Nanobody variants against a bacterial DUF4926 protein

The target is a bacterial DUF4926 domain-containing protein, possibly just one domain of it. Its site is made mostly of strands and mixes acidic side chains with aromatic and other hydrophobic ones.

Target sequence: MEKTKKIEEIEEFDKVLLKTGEIAYVVEIYGGGEAFEADIDKPNGKIETDMIWPKDIDKVFKKSKIN

Starting nanobody: EVQLVESGGGVVQPGGSLRLSCAASGFTFRNALLYWYRQAAGIERELIASISSEGNTWYVDSVKGRFTISRDNSENTMYLQMNSLRAEDTGLYYCARRRDIEGKRALGSRLGTLYWGQGTLVTVSS

A model of the two together, with the target as the first chain:
């Protein structure tokens, strides 16, 4: 089980679980957290970049220890 | 090949309006996150508006309430409606789309990872 943190604590390259069940990685933060640009992992192995909003996020994971 | 062609720029008085168009080809338009940027002389290009694949929008504070980004997926065209124009809105306006990195995370500066059009000039003068 991965530890989580608050949406207000999102940083670049954080991993998030979307309410759709998709995993995404934050690549840009808009307006200090009003919205985010994220790389979204798709079932076909593709990565699609789109905007996500705080309401779309189910969980924000803490970064793992180094390496 | 990705192509983005801006049009609709011109000279307008303060308080006036313009509508910019961005005709796009070479990618699946309906899936793409799209942007408008602008560049004033001597300043780095700045993001002013974004529109998600689902049509949700974000605006920088300086244009919020005055500019409206929209998209027409059937025509592969994005628009920027600019109202209540001010002298500080003068600049080159670009539409943009992020480069595909073929299964890799987008890395590096945002400006270095975008496809750009040629830009359309907007001049707001008294």
């Amino acid at each position: 089980m991965e530890k989580t943190k608050k949406i207000e604590e999102i940083e670049e390259f954080d991993k998030v679980l979307l309410k759709t069940g998709e995993i995404a990685y934050v690549v840009e933060i808009y307006g200090g957290g009003e919205a985010f640009e994220a790389d979204i992992d798709k079932p076909n192995g593709k990565i699609e970049t789109d905007m996500i909003w705080p309401k779309d996020i189910d969980k924000v994971f803490k970064k793992s220890k180094i390496n | 090949e990705v192509q983005l062609v801006e049009s609709g720029g011109g000279v307008v008085q303060p308080g006036g309006s313009l509508r910019l168009s961005c005709a796009a080809s070479g990618f699946t338009f309906r899936n793409a996150l799209l942007y408008w940027y602008r560049q004033a002389a001597g300043i780095e290009r700045e993001l002013i508006a974004s529109i998600s694949s689902e049509g949700n929008t974000w605006y920088v504070d300086s244009v919020k309430g005055r500019f409206t980004i929209s998209r027409d997926n059937s025509e592969n065209t994005m628009y920027l409606q600019m109202n209540s124009l001010r002298a500080e809105d003068t600049g080159l306006y670009y539409c943009a789309r992020r480069r595909d990195i073929e299964g890799k995370r987008a890395l590096g500066s945002r400006l270095g990872t975008l496809y750009w059009g040629q830009g359309t000039l907007v001049t707001v003068s008294s």

All structures and outcomes here are computed predictions, untested by experiment. Residues are numbered sequentially along each chain, not by an antibody scheme. Every edit is in the binder and is made on the parent, the best design so far.

What does Ser50Phe do in CDR2? It is predicted to impair binding. The serine lies against target Tyr30 and Met51, and the variant cannot be placed reliably, which suggests too little room for a ring.

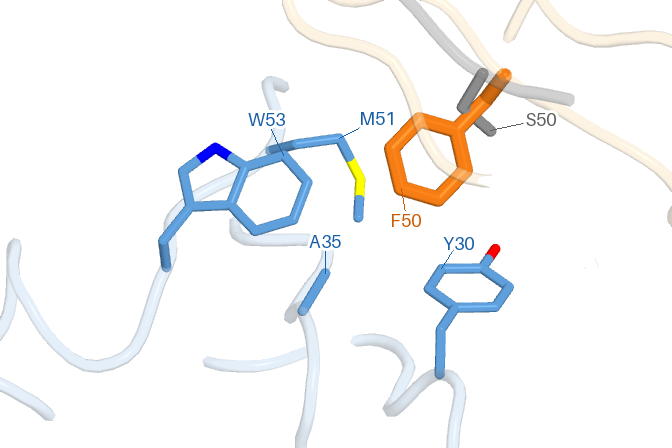
Ser50Phe is shown with the old side chain gray, the new one orange, and target Tyr30, Ala35, Met51 and Trp53 blue. Each close-up shows one of several predicted models, with close polar atoms joined by dashes; the discussion ignores those that don't recur across predictions.

How does Ser53Asp, also in CDR2, fare? Predicted binding is severely impaired. The serine hydrogen-bonds to target Asp50 through both backbone and side chain, while the variant has no dependable pose. Repulsion between the two aspartates is a likely cause.

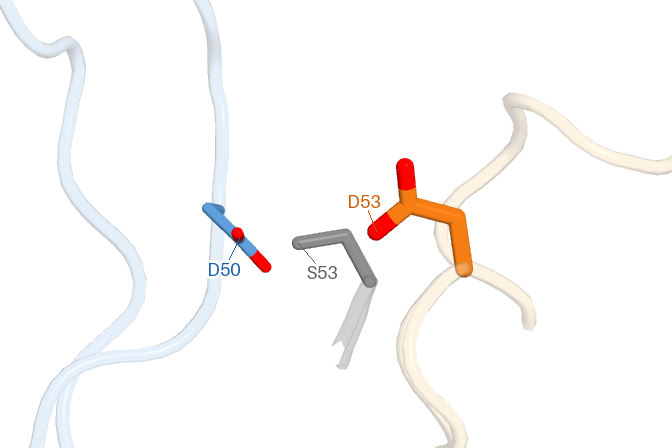
Ser53Asp appears beside target Asp50.

What follows from Thr57Tyr/Arg110Gly? The pair is predicted to impair binding. In the parent, Thr57 of CDR2 only grazes target Trp53, whereas Arg110 of CDR3 forms salt bridges with target Glu28 and Glu37 and a hydrogen bond with Tyr30. The variant's placement is uncertain, and neither edit can be blamed alone.

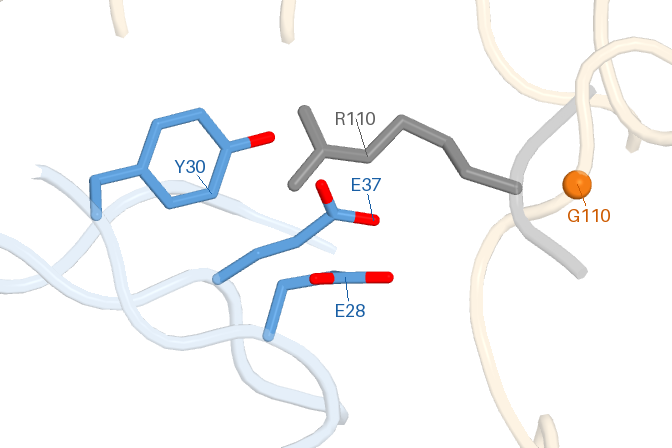
Arg110Gly is shown with target Glu28, Tyr30 and Glu37.

What about Leu33Phe/Arg98Asn? Predicted binding stays about level, and the parent is kept. In CDR1, phenylalanine retains leucine's contacts with target Glu37, Asp50 and Met51 and adds Thr49. In CDR3, asparagine gives up arginine's salt bridge to target Glu37. Hydrogen bonding to target Asp50 also passes from binder Ser53 to Ser52, so gains and losses may cancel.

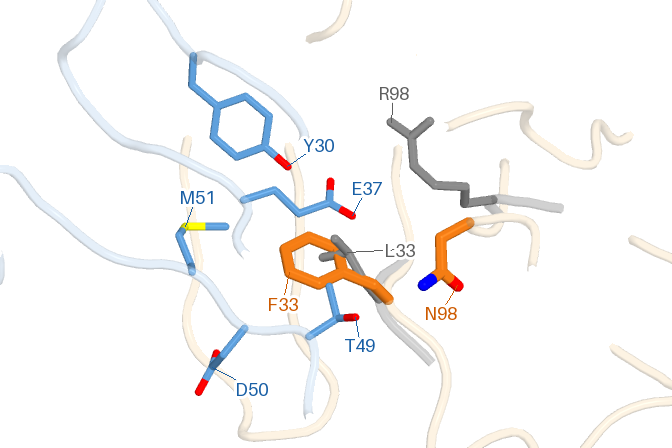
Leu33Phe/Arg98Asn is overlaid in the new pose near target Glu37, Thr49, Asp50 and Met51.

How does Arg105His in CDR3 compare? It leaves predicted binding essentially unchanged and is not carried forward. Arginine rests on target Tyr25 and Asp39 and pairs with Asp41, while histidine makes no lasting contact. The contacts do not explain why this costs so little.

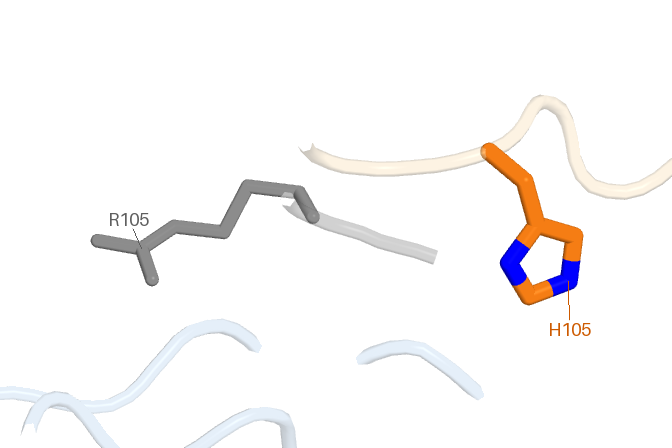
Arg105His is overlaid in the new pose, with no target residue close enough to draw.

What happens with Asn56Arg in CDR2? It is predicted to improve binding, and this variant becomes the parent. Arginine keeps the contact with target Trp53 and reaches target Asp56 to form a salt bridge, which apparently outweighs repulsion from nearby target Lys55.

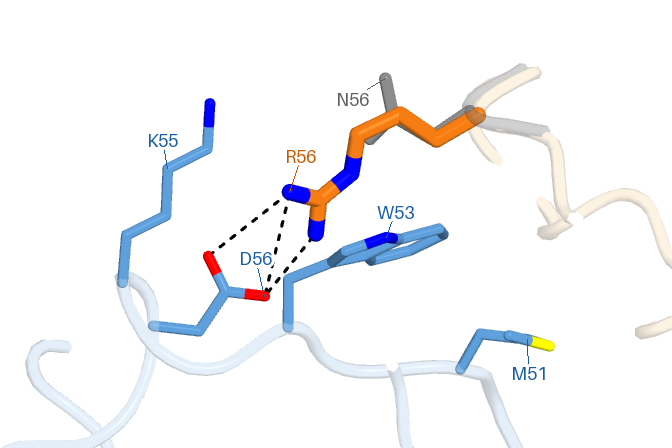
Asn56Arg is shown among target Met51, Trp53, Lys55 and Asp56.

What does Ser53Asp/Trp58Leu/Leu107Val bring? Binding is predicted to be greatly impaired, and no reliable pose emerges. The aspartate was already unfavorable alone. Leucine also replaces a CDR2 tryptophan that lies on target Tyr30 and Met51 and hydrogen-bonds to Glu34, while Leu107 in CDR3 only brushed target Phe13.

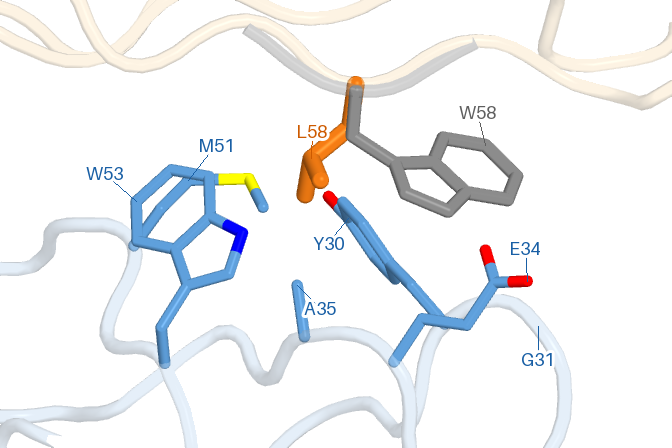
Trp58Leu is laid onto the parent's pose near target Tyr30, Glu34 and Met51.

How does Ser52Asn in CDR2 turn out? It is predicted to impair binding sharply. Serine fits against target Met51 and Trp53, but asparagine hardly meets them. Hydrogen bonds from binder Ser50 to target Tyr30 and from the binder's Ser53 backbone to target Asp50 also disappear, as though the larger side chain displaces the loop.

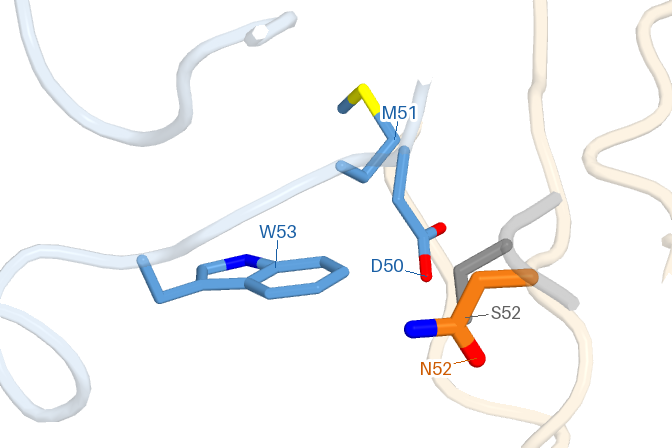
Ser52Asn appears with target Asp50, Met51 and Trp53.

What comes of Phe29Val/Ala106Tyr? Predicted binding improves, and both edits join the parent. Position 29 in CDR1 has no stable target contact either way, and Tyr106 in CDR3 gains only a light touch on target Phe13. Binder Trp58 now meets target Ala35, while binder Arg110 reaches target Val27 and trades its Glu28 salt bridge for Asp39. Binder Ser50 loses its hydrogen bond to target Tyr30. The benefit may be indirect and cannot be assigned to either edit.

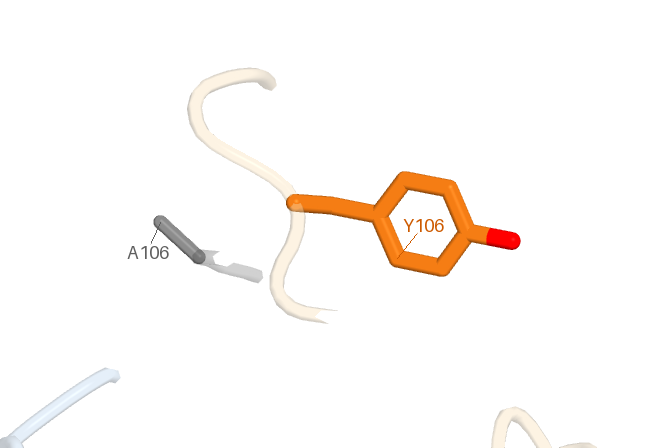
Ala106Tyr is shown with no target residue near enough to draw.

And Ser52Leu/Glu102Asp? These edits are predicted to impair binding heavily, leaving the pose unresolved. Binder Ser52 sat against target Trp53, while Glu102 in CDR3 scarcely reached target Lys46. Given the asparagine result, crowding at position 52 is the likelier cause.

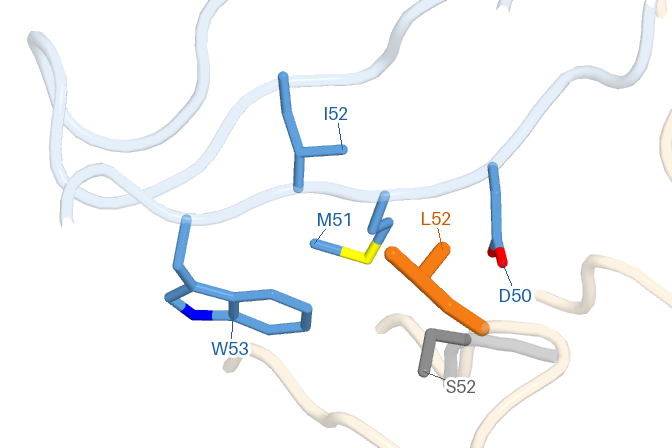
Ser52Leu is laid onto the parent's pose beside target Asp50, Met51, Ile52 and Trp53.

What is the effect of Arg110Tyr? Binding is predicted to be impaired. Arginine touches target Val27 and forms salt bridges with Glu37 and Asp39, whereas tyrosine holds no steady contact. Losing this charge probably matters when nothing else compensates.

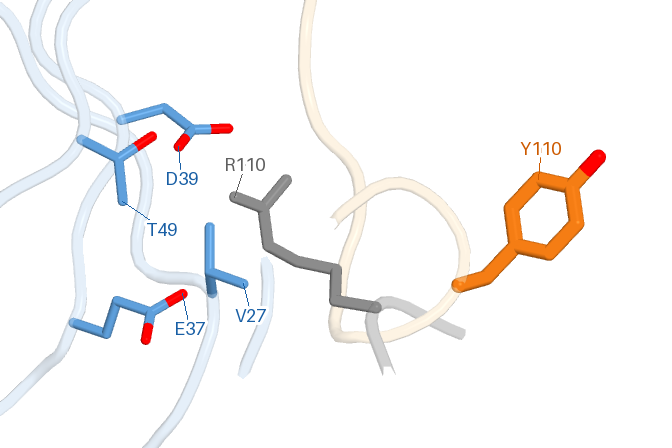
Arg110Tyr is shown with target Val27, Glu37, Asp39 and Thr49.

Where does Trp58Ser/Gly103Leu/Arg105Glu lead? The prediction is strongly impaired binding, with no trustworthy pose. Serine removes the ring that covered target Tyr30, Ala35 and Met51. In CDR3, leucine adds bulk near target Gly45 and Ile47, and glutamate reverses a charge that paired with target Asp41. Any of these could contribute.

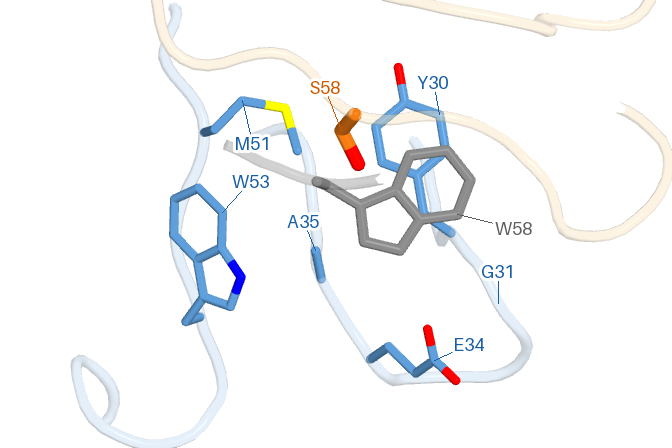
Trp58Ser appears near target Tyr30, Glu34, Ala35 and Met51.

How does Tyr35Asp/Ser53Asp/Glu102Asp perform? It is predicted to impair binding severely. Tyr35 in CDR1 hydrogen-bonded to target Glu37, so aspartates at binder positions 35 and 53 would both face acids. The variant has no settled pose, and since Ser53Asp is so costly alone, the other edits cannot be judged.

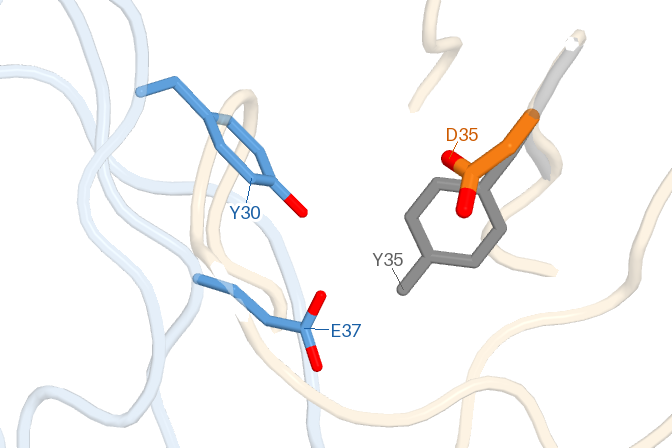
Tyr35Asp is laid onto the parent's pose beside target Tyr30 and Glu37.

What results from Ser50Arg/Arg98Ser? A large impairment of binding is predicted, without a credible pose. A long side chain replaces the serine against target Met51, and binder Arg98's salt bridge to target Glu37 is removed. Since losing Arg98 was tolerated alongside Leu33Phe, crowding at position 50 seems more likely.

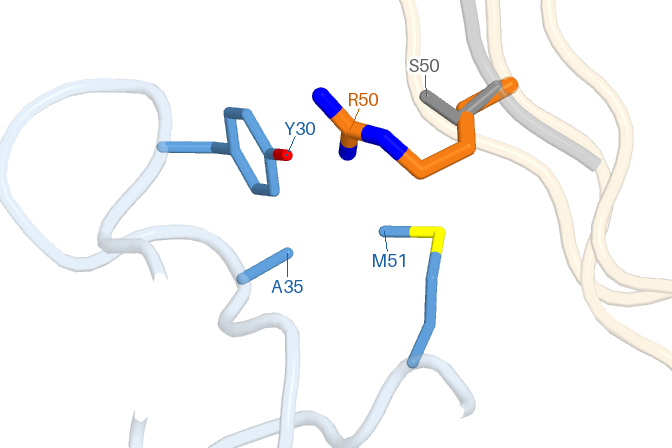
Ser50Arg is shown with target Tyr30, Ala35 and Met51.

What does Arg105Tyr change? It is predicted to impair binding. Tyrosine keeps the contacts with target Tyr25 and Ile47 and adds Asp39, but the salt bridge to Asp41 becomes a hydrogen bond. Charge may matter in this parent, although histidine was tolerated in the starting design.

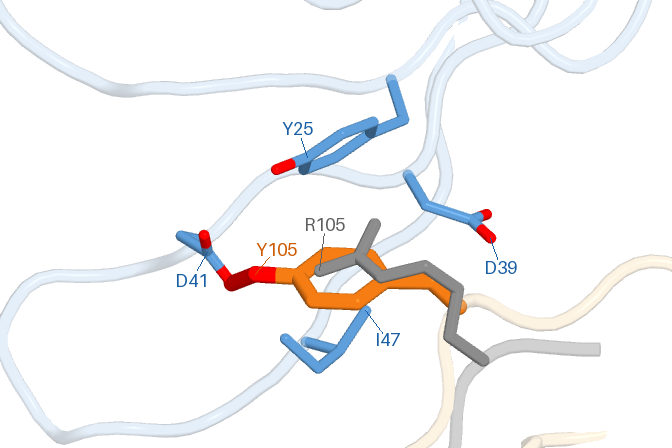
Arg105Tyr appears among target Tyr25, Asp39, Asp41 and Ile47.

What about Ser50Thr/Ser53Arg/Arg110Ser? Together they are predicted to improve binding, and all enter the parent. Threonine stays against target Met51. Arg53 keeps the backbone hydrogen bond to target Asp50, lies along Glu48 and Asp50, and hydrogen-bonds to the backbone of Thr49. Ser110 gives up the salt bridges to target Glu37 and Asp39, which pair with binder Arg105 in this design, and binder Leu33 and Trp58 lose touch with target Met51. Arginine plausibly suits the acids around position 53, but no edit is isolated.

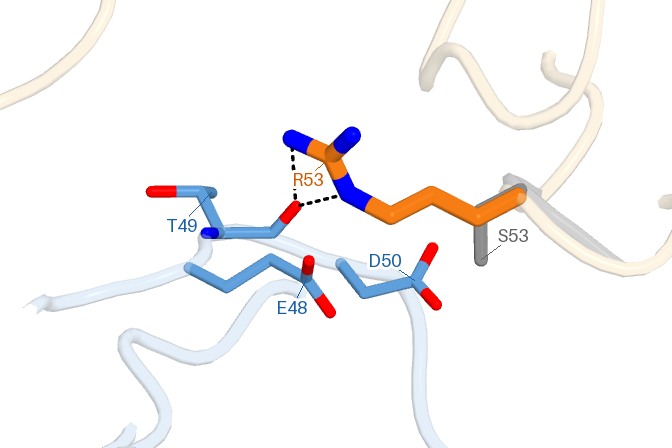
Ser53Arg is shown with target Glu48, Thr49 and Asp50.

How does Lys104Pro in CDR3 fare? Predicted binding is much the same, so the parent stands. Both residues merely skim target Ile47, and added packing of binder Tyr35 on target Glu37 brings no evident benefit.

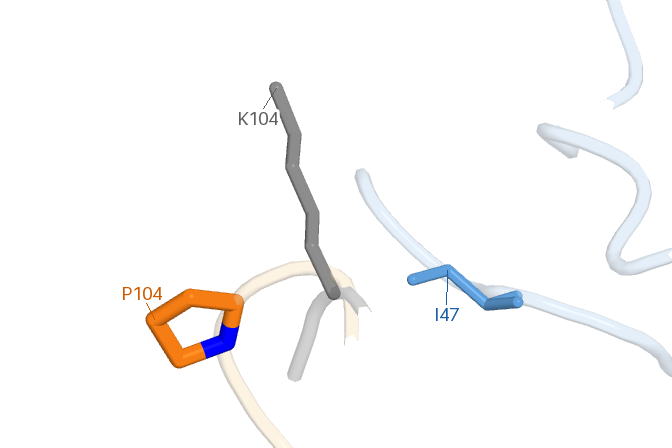
Lys104Pro appears beside target Ile47.

What happens with Arg53Ser/Arg56Asn/Gly103Ser? The combination is predicted to impair binding greatly. Ser53 still hydrogen-bonds to target Asp50 and Asn56 still meets target Trp53, but the contacts with target Glu48 and Thr49 and the salt bridge to Asp56 are gone. Position 103 only grazes target Ile47 either way, so the lost arginines probably account for the drop.

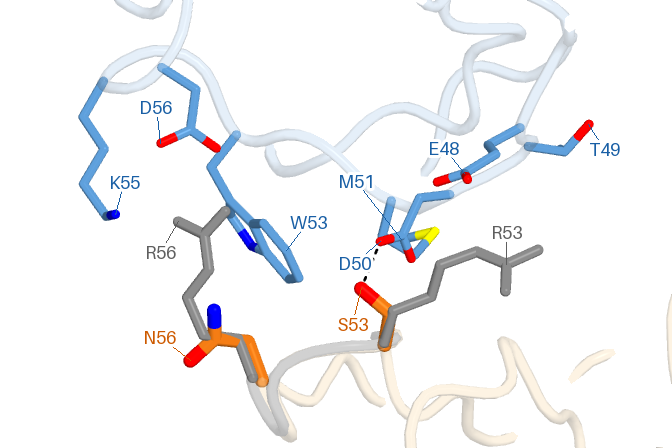
Arg53Ser/Arg56Asn is shown with target Glu48, Thr49, Asp50, Trp53 and Asp56.

The best design overall carries Phe29Val/Ser50Thr/Ser53Arg/Asn56Arg/Ala106Tyr/Arg110Ser. Its interface is modelled with confidence, and its predicted binding is greatly improved over the start.

Final nanobody: EVQLVESGGGVVQPGGSLRLSCAASGFTVRNALLYWYRQAAGIERELIATISREGRTWYVDSVKGRFTISRDNSENTMYLQMNSLRAEDTGLYYCARRRDIEGKRYLGSSLGTLYWGQGTLVTVSS

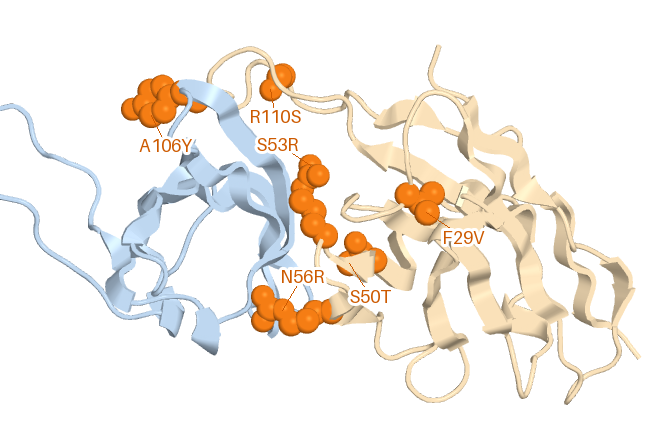
The final complex shows the target in pale blue and the binder in pale orange, with side chains changed from the start as orange spheres.

The predictions favor a binder whose CDR2 fits closely over target Tyr30, Met51 and Trp53 while positive charges meet the surrounding acids. On the binder, that means serine or threonine at 50, serine at 52, arginine at 56 and probably arginine at 53. Binder Trp58 and Tyr35 supply hydrogen bonds to target Glu34 and Glu37 and seem worth keeping, though neither was edited alone. In CDR3, the predictions favor arginines facing target Glu37 and Asp39, supplied in the best design by positions 98 and 105, with Arg110 dispensable in that setting. They disfavor bulk at binder positions 50 and 52, aspartate at 53, tyrosine in place of arginine at 105 or 110, and probably any new acid facing this already acidic surface.